The starting design was an 85-residue helical minibinder, modelled with its second and fourth helices lying against an ASCH domain-containing protein from Pseudomonadota.

Target: MSASTPVVEAFVAHARAALPQENIGRYKIRTYSSSRAVGDAIIGLILSGEKTGTFSLAAEFDGQPDAIPQVGDYYVITNFDGEPALLYRVTAIEQVQFTGINDEHVQVEGPAARTVAVWRKIHWDYWGAILRAQGREPSETMPVIFQRFELLFPRDR

Starting design: QSFLLFFLDEKELKRQLEGFIKFLKRILADPEYGSDFFQARIKSLLSRLEEARDSGDPEAMAEAIEEAMEFLFDENGSSDINAFQ

In silico complex, binder last:
Amino acid sequence: MSASTPVVEAFVAHARAALPQENIGRYKIRTYSSSRAVGDAIIGLILSGEKTGTFSLAAEFDGQPDAIPQVGDYYVITNFDGEPALLYRVTAIEQVQFTGINDEHVQVEGPAARTVAVWRKIHWDYWGAILRAQGREPSETMPVIFQRFELLFPRDR
Amino acid sequence: QSFLLFFLDEKELKRQLEGFIKFLKRILADPEYGSDFFQARIKSLLSRLEEARDSGDPEAMAEAIEEAMEFLFDENGSSDINAFQ
Repeated sequence: MSASTPVVEAFVAHARAALPQENIGRYKIRTYSSSRAVGDAIIGLILSGEKTGTFSLAAEFDGQPDAIPQVGDYYVITNFDGEPALLYRVTAIEQVQFTGINDEHVQVEGPAARTVAVWRKIHWDYWGAILRAQGREPSETMPVIFQRFELLFPRDR
Repeated sequence: QSFLLFFLDEKELKRQLEGFIKFLKRILADPEYGSDFFQARIKSLLSRLEEARDSGDPEAMAEAIEEAMEFLFDENGSSDINAFQ
């Protein structure tokens, strides 16, 4: 996982000061997209409460057991420039086969991806391209990690 | 014929279409980002989505959604950069 930086550490210090009851401990760092514009749009969805979870291909964590998301984990989400944008806490984790992702799971996504048909097409194409670049193929039974999270900081209210 | 018509009824199509419109508007709200080509392409996709919505034609809606999905994946702005860190 990405190492912390002074700007991320300062952001977390502000979050801790704003949320003393939360007892924010160690945290992981994540960036959602290789595109600045798409990444900023995804951050916007999280900040507005429209996106309350995400999906990862389980194979992403092969050889990296410490990076696997766990309930109670804190994440600082950084933008394309590495600047901290928000902090959330993981509230639920479920490993599900690709074809087992259902209508309830996809409701955690932004409005563009809240049907199973659209969610499957988006992720089949995305994960398929990644796997094929590694000489592998996507599978209808490939394990997916579903997570829910709760936005903790900032709260622009 | 669009594959989305086999999976989504008209109400679901409209909901998905509005979701894509909202997402593309968020992309455009950040004027500093993306090449001029990228921004022009997003504006074109948004226009086609809005025209499809106004037409009320399920086929036009499904086609506009599929076009938007394909472009966003081809930009390799596909999400979850953490898969590679």

All structures were computed, and each effect reported here reflects a model's assessment of the predicted interface rather than a measurement.

On binder helix 2, Gln16 hydrogen-bonded to the backbone of the target loop spanning Ala112 to Thr115, while Phe23 and Arg26 lay against target Ala41 and Leu45. Binder Lys22 and Arg26 both formed salt bridges with target Glu50. From helix 4, Met69 and Phe73 covered the target helix between Val118 and Tyr126. Each round mutated the best design so far, termed the reference.

## Round 1: Ile27Val/Glu75Leu

Binder Ile27 grazed target Ala37, Val38 and Ala41, while Glu75, on helix 4, had no stable partner. Predicted binding was stronger, and the variant became the reference. In a shifted pose, Val27 remained peripheral, Leu75 packed against target Val38, and binder Asn76 hydrogen-bonded to target Ser33. Replacing a charge with a hydrocarbon beside valine plausibly helped, although the mutations were not separated.

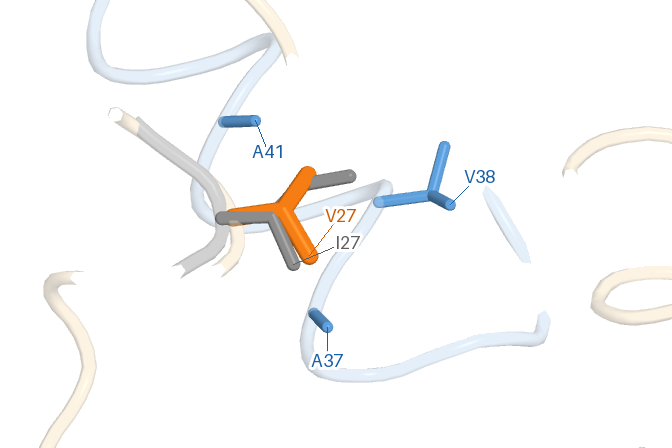
Ile27Val, with the old side chain in gray, the new in orange, and target Ala37, Val38 and Ala41 in blue. Throughout, dashed lines are the polar contacts of just the one model drawn; some don't hold up in repeat predictions, and the text doesn't count them.

## Round 2: Phe3His/Gln16Arg/Arg26Glu

Binder Phe3 rested on target Lys121, Gln16 held the target loop, and Arg26 bonded to target Ser48 and Glu50. The combination was expected to reduce affinity greatly and was discarded. No reliable pose emerged, so the new contacts were unknown. Glu26 may have repelled target Glu50, and arginine may have been too long for the loop site.

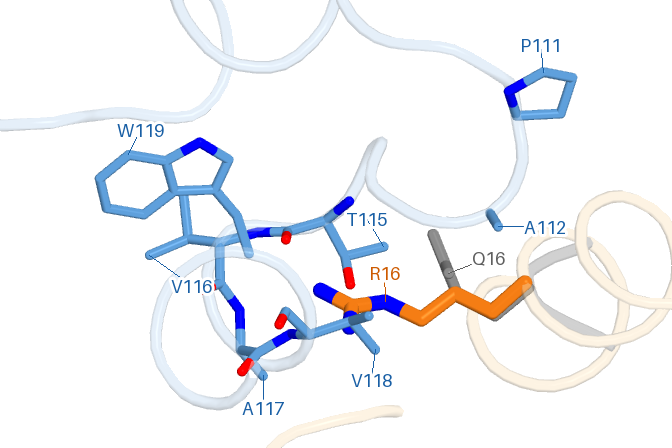
Gln16Arg superimposed on the reference pose, near target Ala112, Thr115 and Val118.

## Round 3: Met69Ile/Phe73Val/Gly77Leu

Along helix 4, Met69 touched target Lys121 and Ile122, Phe73 touched target Asp125 and Ala129, and Gly77 made no lasting contact. These mutations strengthened predicted binding and were carried forward. Ile69 kept the same partners, Val73 met target Asp125 and Tyr126, and Leu77 reached target Tyr126, Ala129 and Ile130. Leucine probably covered nonpolar surface that glycine had left open, though all three changes may have contributed.

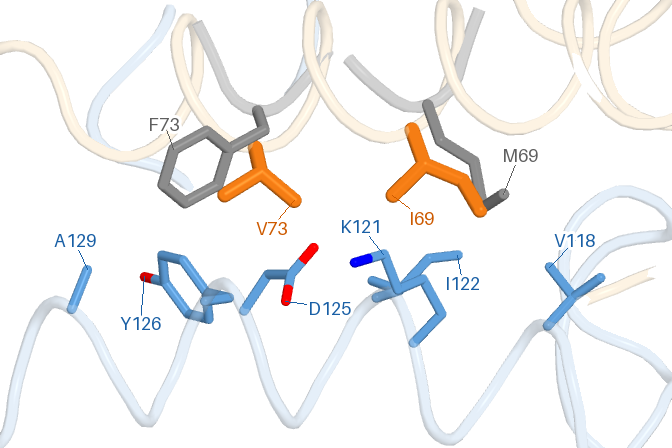
Met69Ile/Phe73Val beside target Lys121, Ile122, Asp125 and Tyr126.

## Round 4: Gln16Asn/Ile69Leu

Binder Gln16 bonded to the backbone of target Ala112 and Thr115, and Ile69 lay against target Lys121 and Ile122. Predicted binding was far weaker, so the reference stood. Asn16 hydrogen-bonded to Thr115 but lost the backbone bonds and the contact with target Val118, whereas Leu69 kept both partners. One methylene shorter than glutamine, asparagine probably could not place its amide against the backbone.

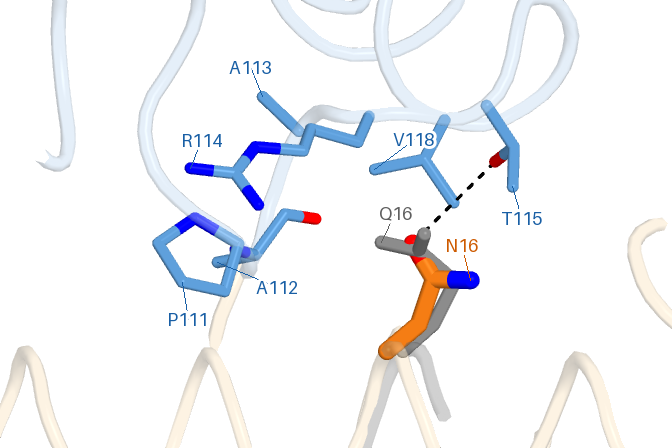
Gln16Asn with target Ala112, Arg114, Thr115 and Val118.

## Round 5: Leu8Tyr/Leu77Phe

Leu8, in a binder loop, contacted target Thr115 and Ala117, while Leu77 covered target Tyr126, Ala129 and Ile130. The aromatic pair was expected to reduce affinity sharply and was dropped. Both rings retained those partners, and Tyr8 added a bond to the Ala117 backbone. However, binder Gln16 lost its Thr115 backbone bond and Val73 left Tyr126, suggesting that the bulk unsettled neighbouring contacts.

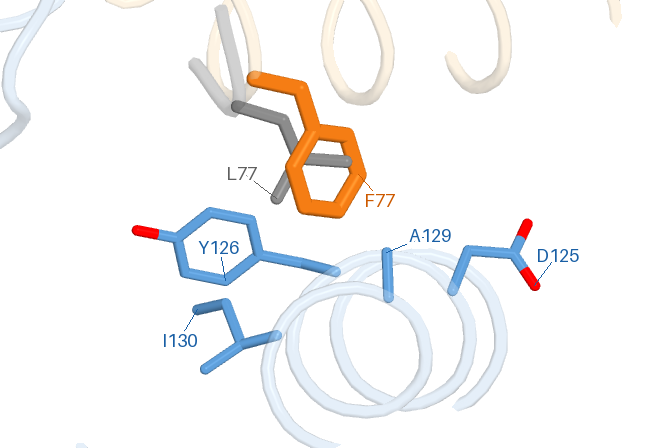
Leu77Phe beside target Tyr126, Ala129 and Ile130.

## Round 6: Leu4Trp/Asn76Tyr

Leu4, on helix 1, touched target Ala117, and Asn76 touched target Tyr126. Predicted binding was essentially unchanged, and neither mutation was kept. Trp4 extended to target Val118 and Lys121, and Tyr76 to target Val38. The pose shifted, costing binder Leu8 its contacts and Gln16 a backbone bond, which perhaps cancelled the gains.

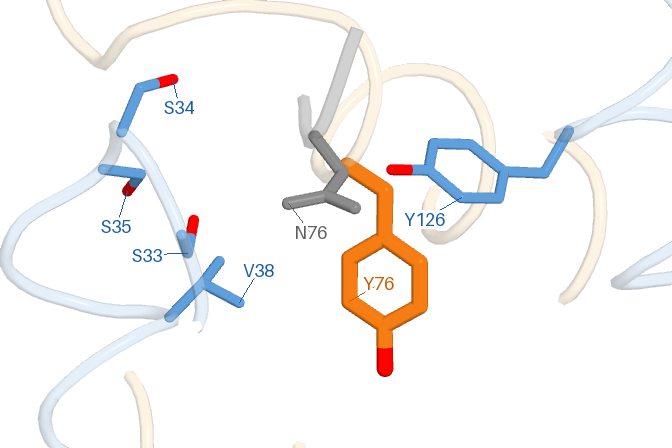
Asn76Tyr near target Ser33, Val38 and Tyr126.

## Round 7: Leu77Ile/Asp80Glu

Binder Leu77 sat on target Tyr126, Ala129 and Ile130, while Asp80, in the following loop, lacked a consistent partner. Expected affinity stayed about level, leaving the reference in place. Ile77 gave up Ile130, but Glu80 reached that residue and hydrogen-bonded to target Ser34, possibly an even exchange.

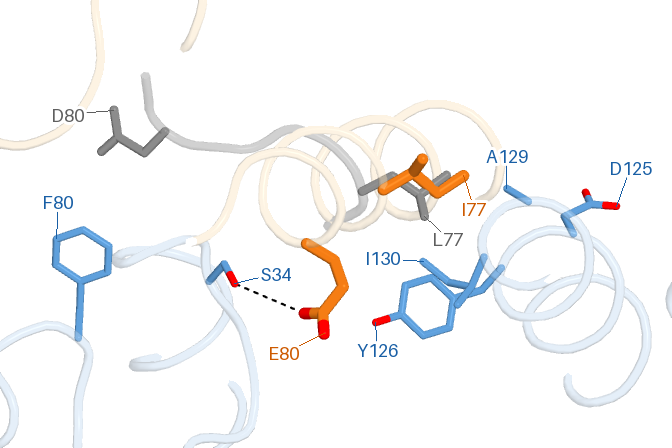
Leu77Ile/Asp80Glu with target Ser34, Tyr126, Ala129 and Ile130.

## Round 8: Leu4Val/Asp80Asn

Of these two binder residues, only Leu4 had a regular partner, target Ala117. The variant showed weaker predicted binding and was set aside. Neither new side chain engaged the target, and binder Leu8 also lost Ala117. Valine was probably too short to maintain this edge of the interface.

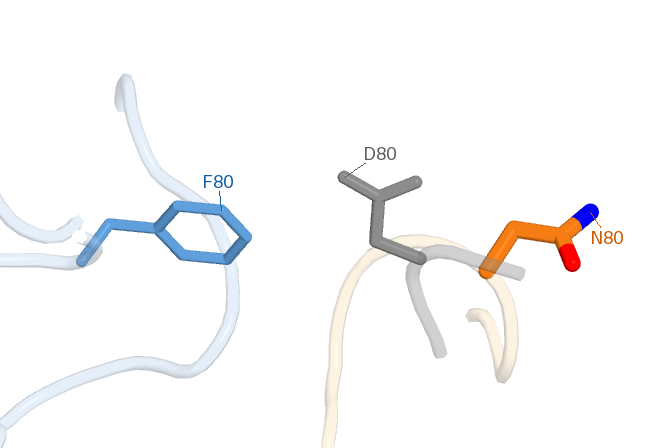
Binder mutation Asp80Asn with target Phe80.

## Round 9: Phe3Tyr/Asn76Met

Binder Phe3 lay on target Lys121, and Asn76 on target Tyr126. Together the mutations were expected to enhance affinity, and both entered the reference. Tyr3 kept Lys121 and added a hydrogen bond to the backbone of target Ala117. Met76 spanned target Ile122 and Tyr126, while binder Leu72 and Val73 also closed onto Ile122. The added hydroxyl, the fuller hydrophobic cluster or both could explain the gain.

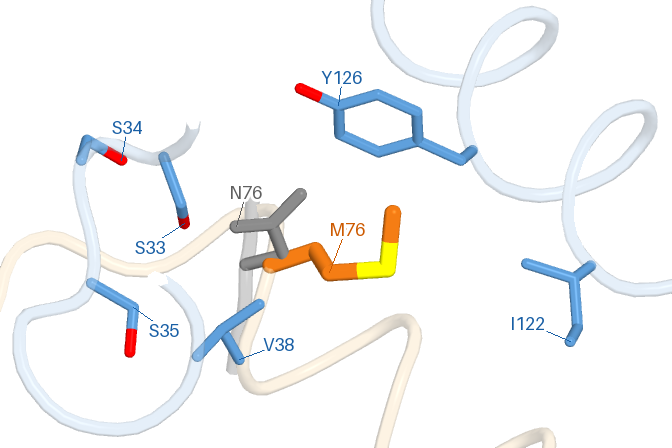
Asn76Met among target Val38, Ile122 and Tyr126.

## Round 10: Gln16Leu/Phe23Trp

Binder Gln16 bonded to the backbone of target Ala112, Arg114 and Thr115, and Phe23 covered target Ala41 and Leu45. Predicted binding became much weaker, and the pair was rejected. Leu16 touched target Ala112 and Val118, but its side chain could form no hydrogen bonds. Trp23 lost Leu45, and binder Arg26 lost part of its packing, so both the missing amide and the larger ring may have been costly.

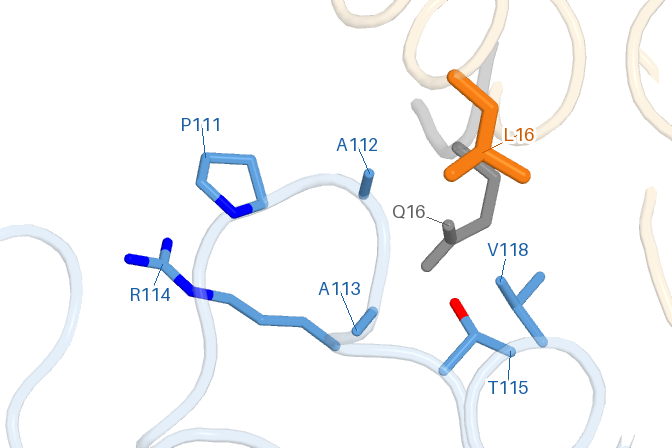
Gln16Leu beside target Ala112, Arg114, Thr115 and Val118.

## Round 11: Ile69Leu/Leu75Phe/Asp80Trp

Binder Ile69 contacted target Val118, Lys121 and Ile122, Leu75 met target Val38, and Asp80 brushed target Ser34. A large reduction in affinity was expected, and the reference was retained. Phe75 added target Ser35 and Trp80 reached target Ile130 and Ala133, yet Leu69 kept only Lys121 and binder Met76 lost Ile122. Peripheral gains apparently could not offset looser packing around Ile122.

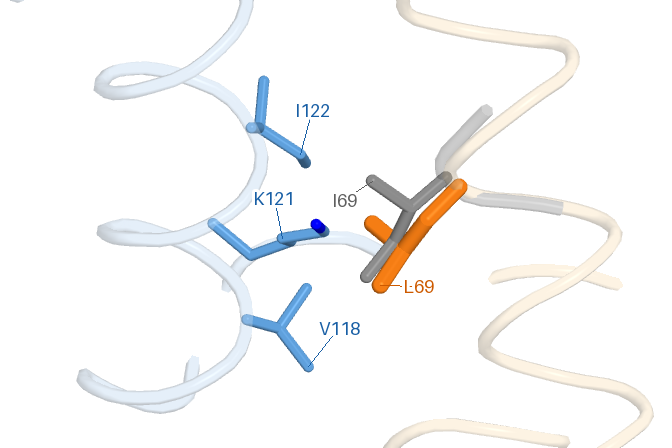
Ile69Leu with target Val118, Lys121 and Ile122.

## Round 12: Arg26Trp/Ile69Leu

Binder Arg26 ran along target Ala41, Gly44 and Leu45 to bond with Ser48 and Glu50, while Ile69 sat on target Val118, Lys121 and Ile122. With weaker predicted binding, this variant was not adopted. Trp26 preserved the packing but lost the hydrogen bond and salt bridge, and Leu69 lost Val118. Arginine's aliphatic stem and charged tip seemed suited to this mixed surface, although Ile69Leu could also account for the decline.

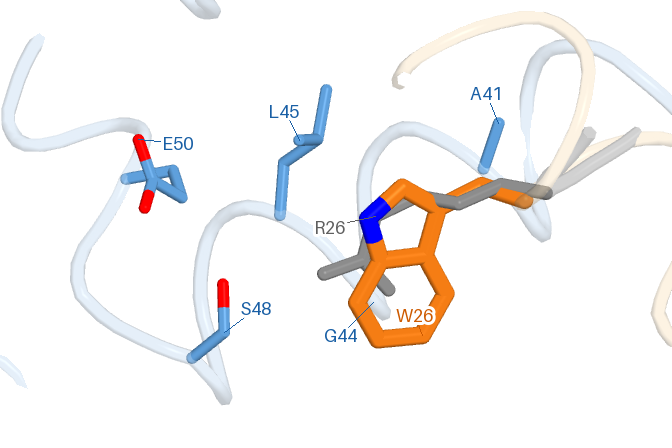
Arg26Trp beside target Ala41, Gly44, Leu45, Ser48 and Glu50.

## Round 13: Phe23Leu/Val27Ala/Leu77Ile

Binder Phe23 rested on target Ala41 and Leu45, Val27 skimmed target Ala37 and Ala41, and Leu77 met target Tyr126 and Ala129. The set was expected to reduce affinity and went no further. Ile77 kept both partners, but Leu23 made only marginal contact and Ala27 none that persisted. The smaller side chains probably left the surface around Ala41 underfilled.

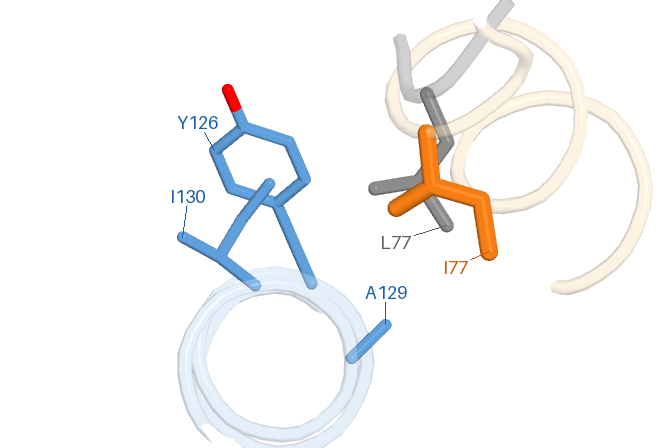
Leu77Ile near target Tyr126, Ala129 and Ile130.

## Round 14: Lys22Glu/Leu72Phe/Leu77Glu

Binder Lys22 paired with target Glu50, Leu72 touched target Ile122, and Leu77 touched target Tyr126 and Ala129. Predicted binding was weaker, and the reference remained. Phe72 retained Ile122, though binder Met76 lost it, and Glu77 kept only Ala129. Glu22 now placed a negative charge near Glu50, making repulsion and reduced hydrophobic cover the likely causes.

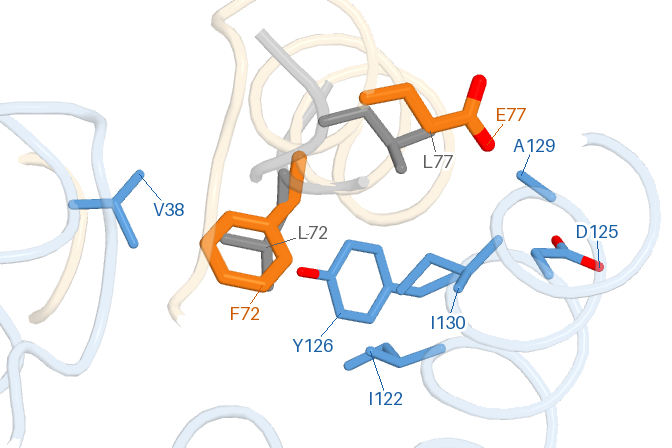
Leu72Phe/Leu77Glu with target Ile122, Tyr126 and Ala129.

## Round 15: Met76Gln/Leu77Met

Binder Met76 bridged target Ile122 and Tyr126, beside Leu77 on target Tyr126 and Ala129. No appreciable change in affinity was expected, and the mutations were not retained. Gln76 left Ile122 but hydrogen-bonded to target Ser33 and, through its backbone, Ser34. Met77 traded Tyr126 for target Ile130. The polar bonds may have compensated for lost packing.

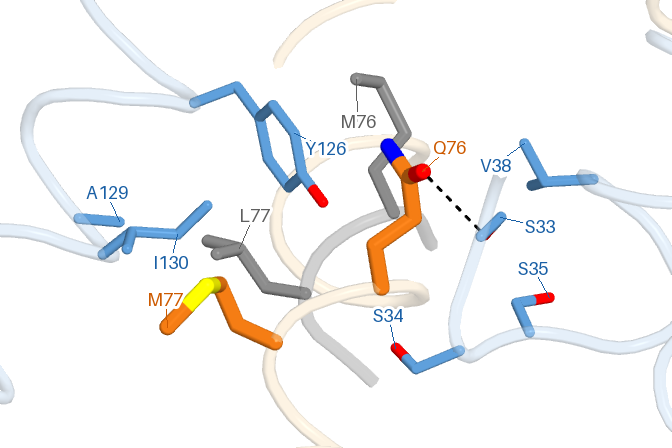
Met76Gln/Leu77Met among target Ser33, Ser34, Tyr126 and Ile130.

## Round 16: Arg15Met/Gly19Ala/Phe38Pro

On binder helix 2, Arg15 had no settled contact and Gly19 lightly touched target Pro111 and Ala112; Phe38, on helix 3, met target Ala37. The mutations weakened predicted binding and were discarded. Ala19 packed against both loop residues, but Met15 and Pro38 stayed off the target, and binder Gln16 lost backbone bonds to target Arg114 and Thr115. The added methyl may have displaced the loop, or proline may have distorted helix 3.

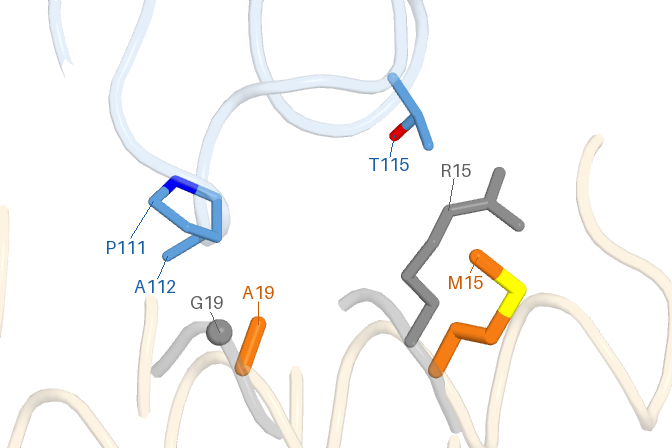
Arg15Met/Gly19Ala with target Pro111, Ala112 and Thr115.

## Round 17: Gln16Trp/Tyr33Glu

Binder Gln16 bonded along the target loop, and Tyr33, in a binder loop, lay on target Arg36 and Ala37. Far weaker binding was predicted, leaving the reference unchanged. Trp16 hydrogen-bonded only to target Ala112, Glu33 scarcely reached Arg36, and binder Leu4, Leu8 and Phe20 lost contacts. The bulky indole probably disturbed the loop site, with the loss of tyrosine packing perhaps adding to the cost.

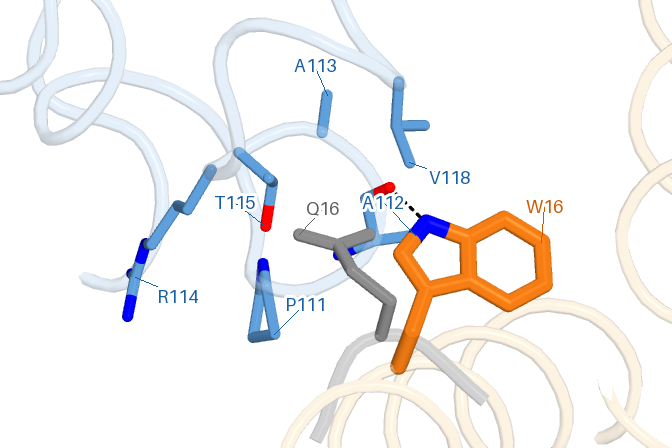
Gln16Trp near target Ala112, Arg114, Thr115 and Val118.

## The resulting design

The best design was that of round 9, which carried Phe3Tyr/Ile27Val/Met69Ile/Phe73Val/Glu75Leu/Asn76Met/Gly77Leu. Its interface was modelled with confidence, and its predicted binding was far stronger than that of the starting design.

Final design: QSYLLFFLDEKELKRQLEGFIKFLKRVLADPEYGSDFFQARIKSLLSRLEEARDSGDPEAMAEAIEEAIEFLVDLMLSSDINAFQ

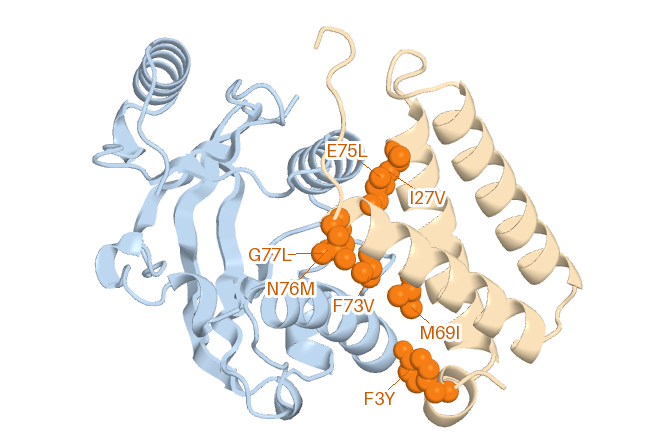
The final complex, with the target in pale blue, the binder in pale orange and the side chains that differ from the start as orange spheres.

Because mutations always came in groups, preferences at single positions remained inferences. The predictions most clearly favored glutamine at binder position 16, where its amide reached the backbone of target Ala112, Arg114 and Thr115. Every variant that replaced it had far weaker predicted binding. On helix 2, they also favored phenylalanine at 23 over target Ala41 and Leu45, and positive charges at 22 and 26 facing target Glu50.

On helix 4, the predictions favored moderately sized nonpolar side chains: Ile69, Leu72, Val73, Met76 and Leu77 around target Ile122 and Tyr126, and Leu75 on target Val38. Positions 76 and 77 allowed some variation when other contacts were gained. Near the binder's amino terminus, Tyr3, Leu4 and Leu8 suited the edge around target Ala117.

The predictions disfavored variants with leucine at 69, acidic residues at 22, 26 or 77, or smaller side chains at 23 and 27 together. Variants that introduced large aromatic rings never improved predicted binding, and any contacts they gained came with the loss of existing ones.